The target is large ribosomal subunit protein uL22 from Alphaproteobacteria.

Target sequence: METKTAQAILKSIRVSPRKLDLLAAKIRGMKVDKAIAYLTFSPKRSAKDVKKNLLSAIANAENNHNMDIDRLYVREAFVGPGIKLKRFQARAKGKAGSIHKVFSHLSIKVSEKEV

Starting antibody Fv, numbered sequentially along each chain: VH: QVQLVQSGAEVKKPGSSVKVSCKASGGIFENFYIGWVRQAPGQGLEWVGSVVPVNGDTNYARKFQGRVTITADKSSNIAYMELTSLRFEDTAVYYCARLNLNGFGDPERPLLFVVDVWGQGTTVTVSS VL: QSALTQPPSASGSPGQSVTISCTGTYNDRRYLRGVSWYQQHAGKVPKLMIFEDSKRPSGVPDRFSGSKSGNTASLTVSGLQAEDEADYYCSSWKLSQLTHVFGGGTKLTVL

The two are predicted to dock like this:
């Protein structure tokens, strides 16, 4: 028997992969209702993006019509590096400095837990 | 004990806007959803939308998308609902409501949204 | 039209039992999650009677009971009393959209 999964990917989240993975690790393995509650009340800025991605995965699971939302858990929460934007910024005394903007992407898969 | 106290009745003309306030007294406002439910005369309850006061995140019912703005000021424990481009059909009692995430923090219980506190209601009348 | 269907009215005589149904409609799948029931007397704010399908808050008489089977929830009021005359609303919510829905309401008349 094959395990059904539903997935959503959110790209170009403006946060470092390390910071985003702290949230992803927190929700990994949680039932989806608990994960949504955790993300809803998190003060972290990127929690909104993680929540949006999780809700998309849940909606995909509903559209399959065979998944029991009460049994859904976060099977995977995988963070990958996105693009990096490097910019020069003029500084005092003619020095140039690098400024980096870091993006990440997040893949969430949800599955039904077997009893 | 938590009470939700709403601003007073309003009479408005079509095309104008209304902003209803909801102050939590006797309790902590943050860490809950604050929702808005309306009831037109002789009609049933209708969900308008919600805000999470801790971070300002909102969800609006599709019917109200583009006309409603729900905000919260957690420092004053006041939530607001503003409805614009008022129509005669918007005449209703508007309730604020606190939604408790029942089962939060208990890994063995399912998470359920429950309205546990209702405001007294604010009558908004739209007439020419 | 409401996403939750209730009969518009119900009635019973004192001492009888009355059951009010609440049937969910979801476009491609019918699903009720965490059903709550609210009682509203004329001119009053709604009062929570049942939550989590069948649980009663403190202070709600045990003659109010809730159940759910499949996509239909039921509120049963046994030992009907005159003060039970009110409007009753079921409510459910969708996890994927974090939205609440209410039924259209049932006016309960005590004969």
């Amino acid at each position: 028997m094959e395990t059904k999964t539903a997935q959503a990917i959110l790209k170009s989240i403006r946060v470092s992969p390390r910071k985003l993975d702290l949230l992803a690790a927190k929700i990994r393995g949680m039932k989806v209702d608990k994960a949504i509650a955790y993300l809803t009340f998190s003060p972290k800025r990127s929690a909104k993006d993680v929540k949006k991605n999780l809700l998309s995965a849940i909606a995909n699971a509903e559209n399959n019509h065979n998944m029991d939302i009460d049994r859904l858990y976060v099977r995977e929460a995988f963070v990958g590096p996105g693009i990096k934007l490097k910019r020069f910024q003029a500084r005092a005394k003619g020095k140039a400095g690098s400024i980096h903007k870091v993006f990440s992407h997040l893949s969430i898969k949800v599955s039904e837990k077997e009893v | 004990q938590v009470q939700l106290v709403q601003s007073g009745a309003e009479v408005k003309k079509p095309g104008s806007s209304v902003k209803v306030s909801c102050k939590a007294s006797g309790g902590i406002f943050e860490n809950f959803y604050i929702g808005w439910v309306r009831q037109a005369p002789g009609q049933g309850l209708e969900w308008v939308g919600s805000v999470v006061p801790v971070n300002g995140d909102t969800n609006y019912a599709r019917k109200f998308q583009g006309r409603v703005t729900i905000t919260a000021d957690k420092s004053s424990n006041i939530a607001y609902m503003e409805l614009t481009s008022l129509r005669f059909e918007d005449t209703a009692v508007y309730y604020c409501a606190r939604l408790n995430l029942n089962g939060f923090g208990d890994p063995e219980r399912p998470l359920l949204f429950v309205v546990d506190v209702w405001g007294q209601g604010t009558t908004v009348t739209v007439s020419s | 039209q409401s996403a939750l269907t209730q009969p518009p009215s119900a009635s019973g005589s004192p001492g009888q039992s009355v059951t009010i149904s609440c049937t969910g409609t979801y476009n491609d799948r019918r699903y009720l999650r965490g059903v709550s029931w609210y009682q509203q007397h004329a001119g009053k704010v709604p009062k929570l009677m049942i939550f989590e399908d069948s649980k009663r808050p403190s202070g709600v008489p045990d003659r109010f009971s809730g159940s759910k089977s499949g996509n239909t929830a039921s509120l049963t009021v046994s030992g009907l009393q005159a003060e039970d005359e009110a409007d009753y609303y079921c409510s459910s919510w969708k996890l994927s959209q974090l939205t609440h829905v209410f039924g259209g309401g049932t006016k309960l008349t005590v004969l």

All structures here are models, and the effects on binding are computed estimates that no experiment has tested.

What does light R33H, in CDR-L1, do? The calculation favors it, and it becomes the working design. Arginine forms salt bridges with target Asp33 and Asp70, whereas histidine packs against Ile69 and Asp70 and hydrogen-bonds to the latter. Light Lys68 gains a salt bridge to Asp70, so the compact ring may improve the fit while a neighbor supplies the charge.

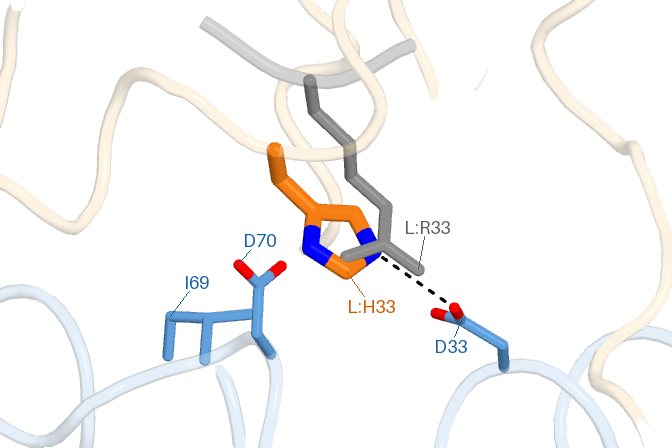
Light R33H beside target Asp33, Ile69 and Asp70, with the old side chain gray, the new one orange and the target blue. The close-ups each come from a single predicted structure, whose polar contacts are dashed; only those that persist from model to model count as bonds in the text.

How does heavy L112S fare in CDR-H3? It is disfavored by the calculation. Leucine rests on Ile36 and Ala37 of a target helix, while serine makes no lasting contact. A small polar group probably leaves this nonpolar patch poorly covered.

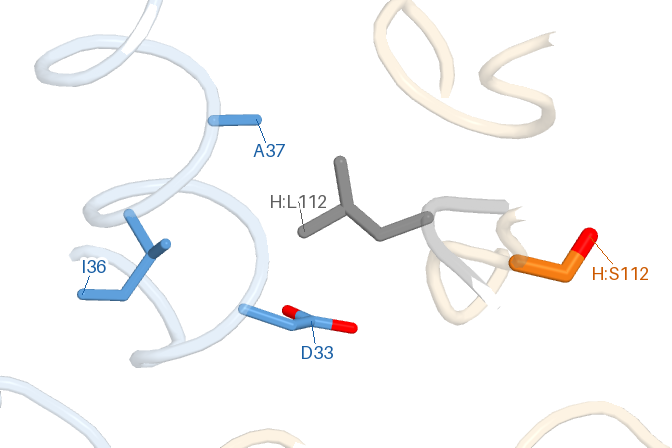
Heavy L112S with target Asp33, Ile36 and Ala37.

What happens with heavy L101P, in the same loop? The calculation is indifferent, and leucine stays. Proline gives up leucine's packing on target Phe41, while light Tyr31 picks up a contact with target Asn66. The leucine contact appears dispensable.

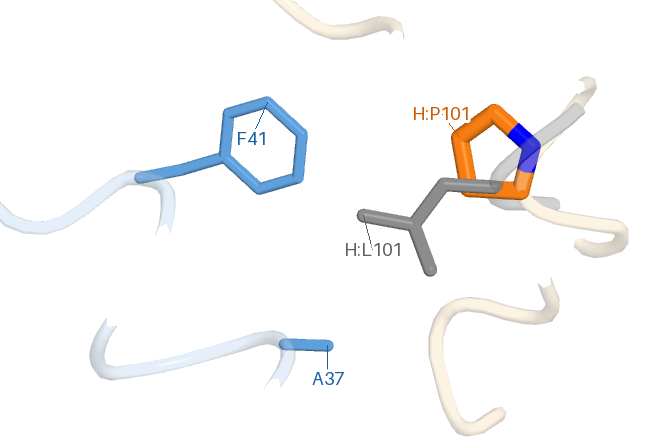
Heavy L101P with target Ala37 and Phe41.

What about heavy L112V? This variant is disfavored. Valine is nonpolar like leucine, but it is shorter and holds neither target Ile36 nor Ala37. Reach seems to matter here as well as hydrophobicity.

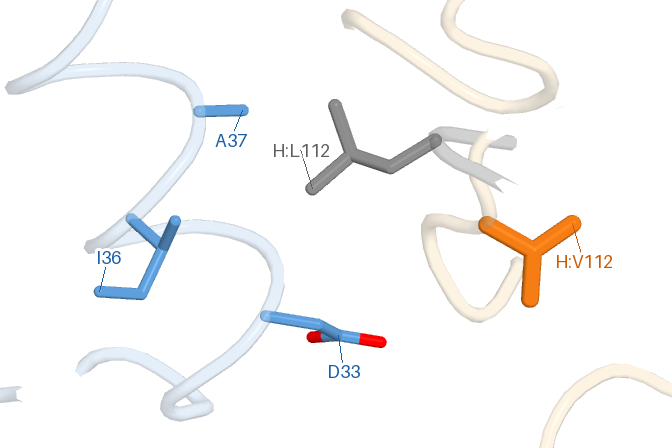
Heavy L112V with target Asp33, Ile36 and Ala37.

What follows from combining heavy N31D, heavy Y33E and light L98E? The calculation strongly disfavors the set and finds no reliable binding pose. Heavy Asn31 only grazes target Phe41, but heavy Tyr33 packs on Thr40 and Phe41 and hydrogen-bonds to Thr40, and light Leu98 covers target Ile36 and Leu55. Placing charges against these largely nonpolar surfaces is probably costly, though no single change can be blamed.

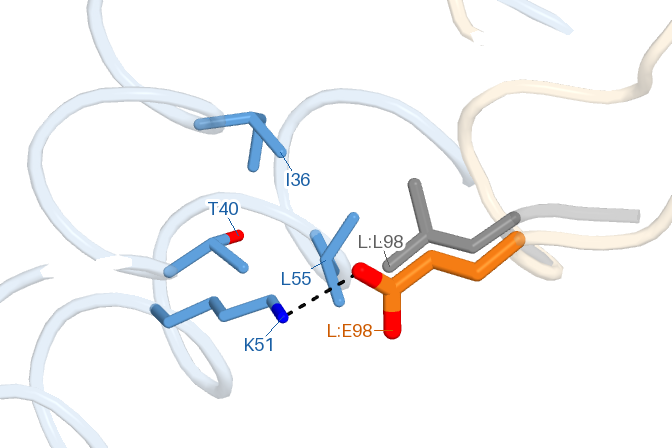
Light L98E with target Ile36, Thr40, Lys51 and Leu55.

How is heavy F32P received in CDR-H1? It is disfavored by the calculation. Proline packs on target Phe41, which phenylalanine hardly reaches, but heavy Val54 loses its contact with that ring and light Ser96 loses a backbone hydrogen bond to target Glu62. Phenylalanine may help shape the loop.

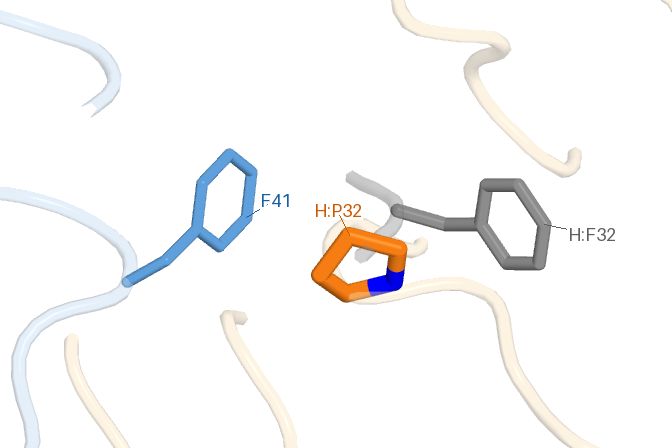
Heavy F32P with target Phe41.

What does light G34A do in CDR-L1? The prediction is essentially unchanged, so glycine stays. Both residues make only marginal contact with target Asp70, leaving the added methyl group little to do.

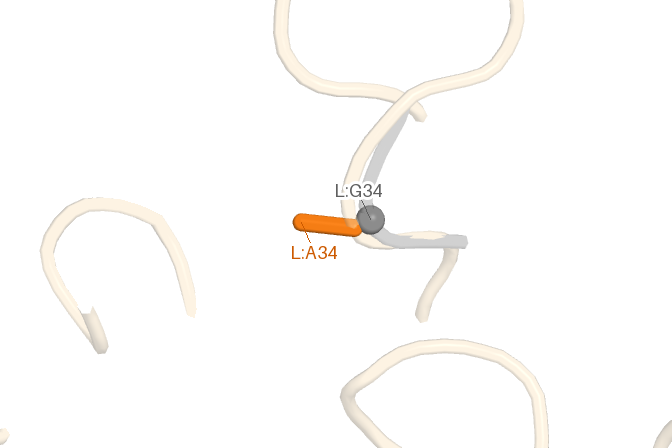
Light G34A, with no target residue close enough to draw.

How does heavy D57N fare in CDR-H2? The calculation disfavors it. Aspartate's salt bridge with target Lys48 gives way to a hydrogen bond from asparagine to the backbone of target Thr40. The pose shifts, and heavy Tyr33 and Val52 stop packing on Thr40. The negative charge likely anchors this edge of the interface.

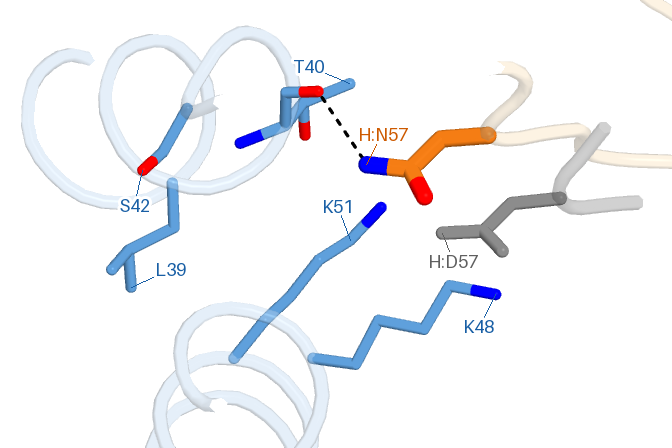
Heavy D57N with target Leu39, Thr40, Ser42, Lys48 and Lys51.

What comes of heavy L112T? This change is disfavored, and leucine remains. Threonine loses the packing on target Ile36 and Ala37, and new backbone hydrogen bonds from the loop to target Lys34 do not compensate. Serine, valine and threonine differ in polarity but all seem too short.

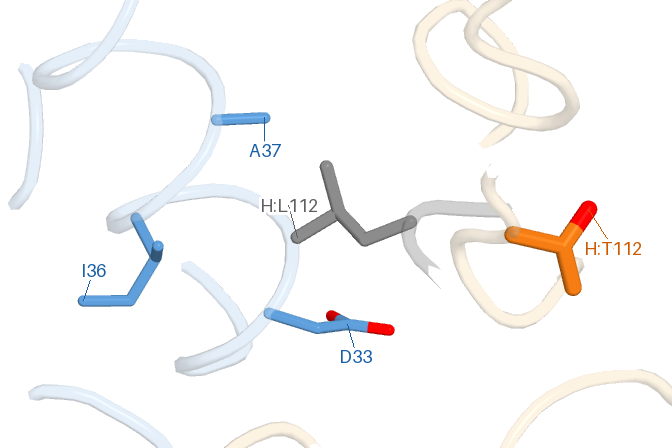
Heavy L112T with target Asp33, Ile36 and Ala37.

What about the neighboring change, heavy L111S? Favored by the calculation, it joins the working design. Neither leucine nor serine holds a steady target contact here. Light His33 gains packing on target Asp33, and heavy Pro110 leaves target Lys34. Shedding an unused hydrophobic group may let the loop settle, but the contacts give no firm explanation.

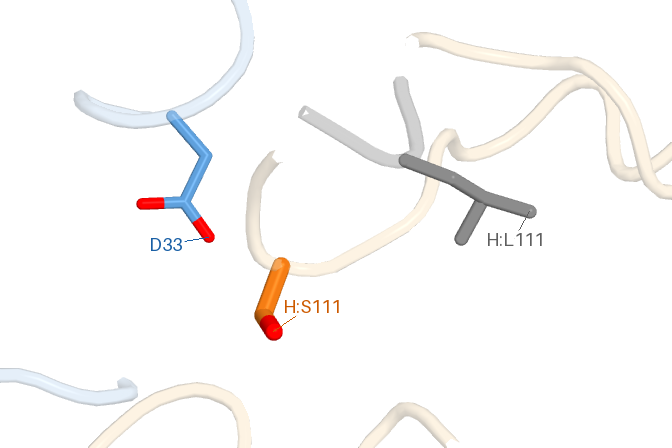
Heavy L111S near target Asp33, with the old binder laid onto the new pose.

What is the effect of light L32G in CDR-L1? It is strongly disfavored. Both residues only brush target Asp70, yet the pose moves: light His33 loses its packing on target Ile69 and its hydrogen bond to Asp70, and heavy Tyr33 leaves target Phe41. Leucine probably braces the loop in a way flexible glycine cannot.

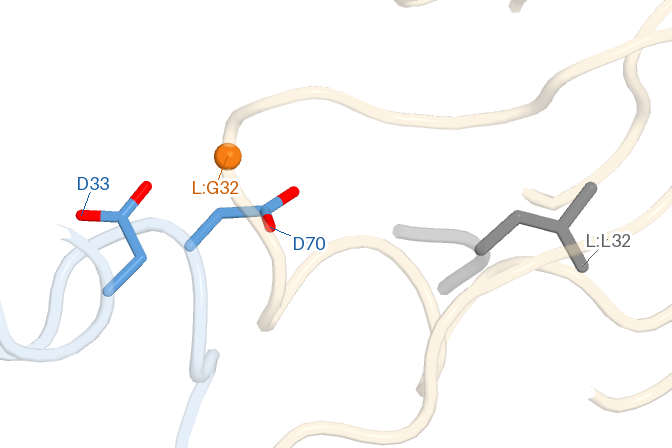
Light L32G near target Asp33 and Asp70, with the old binder laid onto the new pose.

How does heavy L101P fare now that heavy Ser111 is present? The calculation again has no preference, and the change is not kept. This time proline packs on target Phe41 as leucine does, suggesting that either nonpolar residue serves.

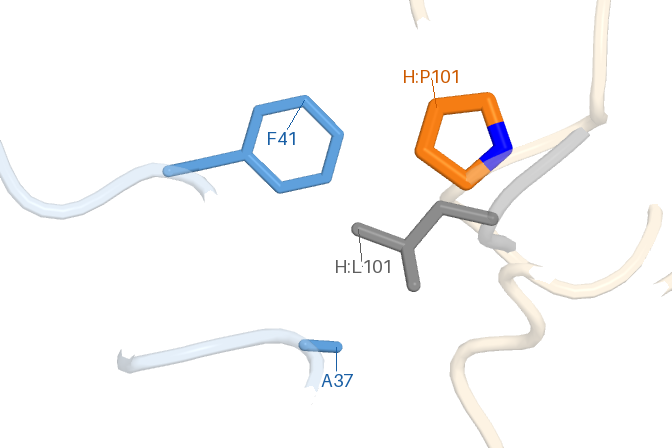
Heavy L101P beside target Ala37 and Phe41.

What does heavy R109Y do in CDR-H3? It comes out about even, so arginine stays. Neither residue engages the target steadily. Heavy Leu112 gains packing on target Ile36, while light Leu95 loses it there and at Ile58, with no evident net benefit.

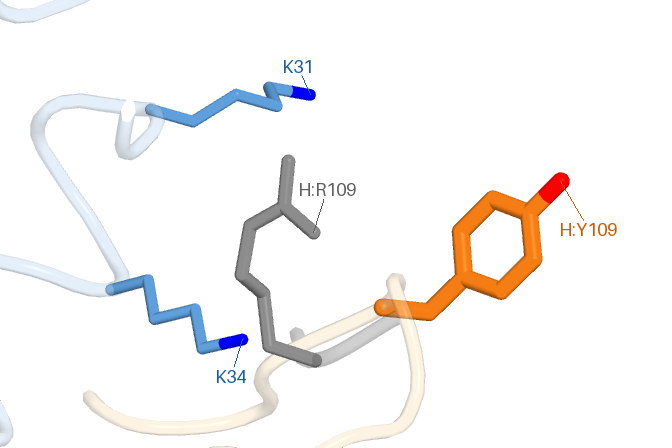
Heavy R109Y with target Lys31 and Lys34.

What happens when heavy S111P, light R29N and light H33R come together? The variant is strongly disfavored by the calculation. Proline adds packing on target Asp33, Lys34 and Ala37, while asparagine loses light Arg29's faint contacts with target Glu62, Asn63 and Asn66. At light 33, arginine forms a salt bridge with target Asp70 but lacks histidine's hold on Asp33. The result fits the earlier preference for histidine, though the three effects cannot be separated.

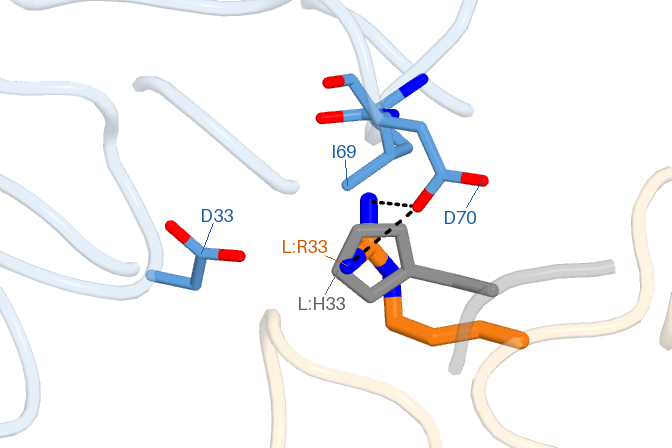
Light H33R with target Asp33, Ile69 and Asp70.

How does light L95Q fare in CDR-L3? The calculation disfavors it. Leucine nestles among target Ile36, Ile58 and Ile69, whereas glutamine packs only on Asp33. Light His33 also loses its contacts with target Asp33 and Ile69. A polar amide seems a poor match for the isoleucine cluster.

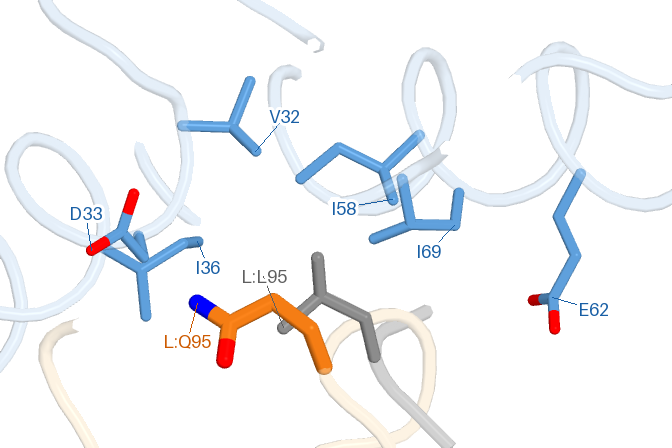
Light L95Q with target Val32, Asp33, Ile36, Ile58, Glu62 and Ile69.

What do heavy N31K, heavy L101P and light R29V do jointly? The calculation favors them, and all three enter the working design. Lysine, like asparagine, only skims target Phe41, proline preserves the packing on that ring, and valine drops arginine's faint contacts. Elsewhere, light Lys94 gains a salt bridge with target Glu62, light Tyr31 packs on target Asp68, and light Leu95 reaches target Val32. These indirect gains may explain the result. Proline alone was neutral, but the credit cannot be assigned to any one change.

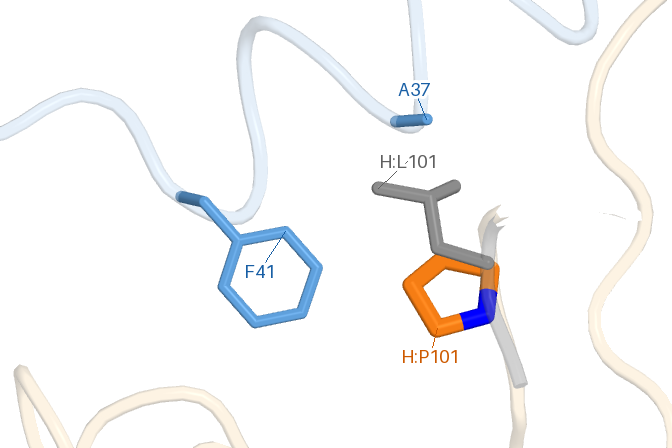
Heavy L101P near target Ala37 and Phe41.

What results from heavy K31N, heavy V52T and light R30K? This combination is strongly disfavored. Heavy 31 stays marginal, and threonine keeps valine's packing on target Thr40 and Phe41, though it adds a hydroxyl group. Light Arg30 packs on and hydrogen-bonds to target Asn66, which lysine scarcely touches, and light Lys94 loses its salt bridge with target Glu62. These light-chain losses are a plausible cause, but the changes are not tested separately.

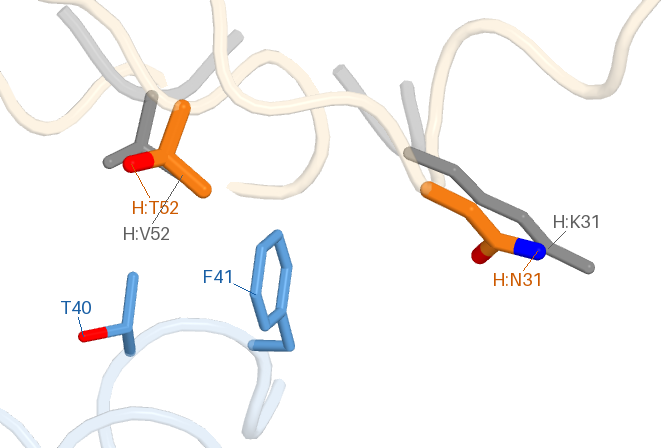
Heavy V52T and heavy K31N with target Thr40 and Phe41.

The best design overall carries heavy N31K, L101P and L111S with light R29V and R33H. The calculation strongly favors it over the start and models its interface with confidence.

Final sequence: VH: QVQLVQSGAEVKKPGSSVKVSCKASGGIFEKFYIGWVRQAPGQGLEWVGSVVPVNGDTNYARKFQGRVTITADKSSNIAYMELTSLRFEDTAVYYCARLNPNGFGDPERPSLFVVDVWGQGTTVTVSS VL: QSALTQPPSASGSPGQSVTISCTGTYNDVRYLHGVSWYQQHAGKVPKLMIFEDSKRPSGVPDRFSGSKSGNTASLTVSGLQAEDEADYYCSSWKLSQLTHVFGGGTKLTVL

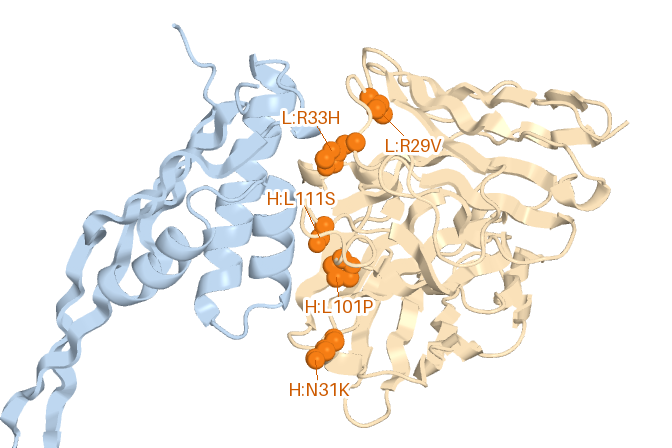
The final complex, with the target pale blue, the binder pale orange and the side chains that differ from the start as orange spheres.

The predictions favor nonpolar cover for the target's helical face. Light Leu95 sits among target Val32, Ile36, Ile58 and Ile69, light Leu98 meets Leu55, and heavy Tyr33, Val52 and Pro101 surround Phe41. At heavy 112, leucine is preferred to shorter residues, although in the final model it rests on target Asp33 while heavy Phe113 covers Ile36 and Ala37.

Around that core, the models favor matched polar partners: heavy Asp57 for target Lys48, light His33 for Asp33 and Asp70, light Lys68 for Asp70, light Lys94 and Ser96 for Glu62, and light Arg30 and Tyr31 for Asn66. Serine is preferred to leucine at heavy 111. The predictions argue against putting polar or charged groups on the hydrophobic patches, removing the charge at heavy 57, and placing glycine at light 32 or proline at heavy 32, where the original side chains seem to support their loops while making little target contact.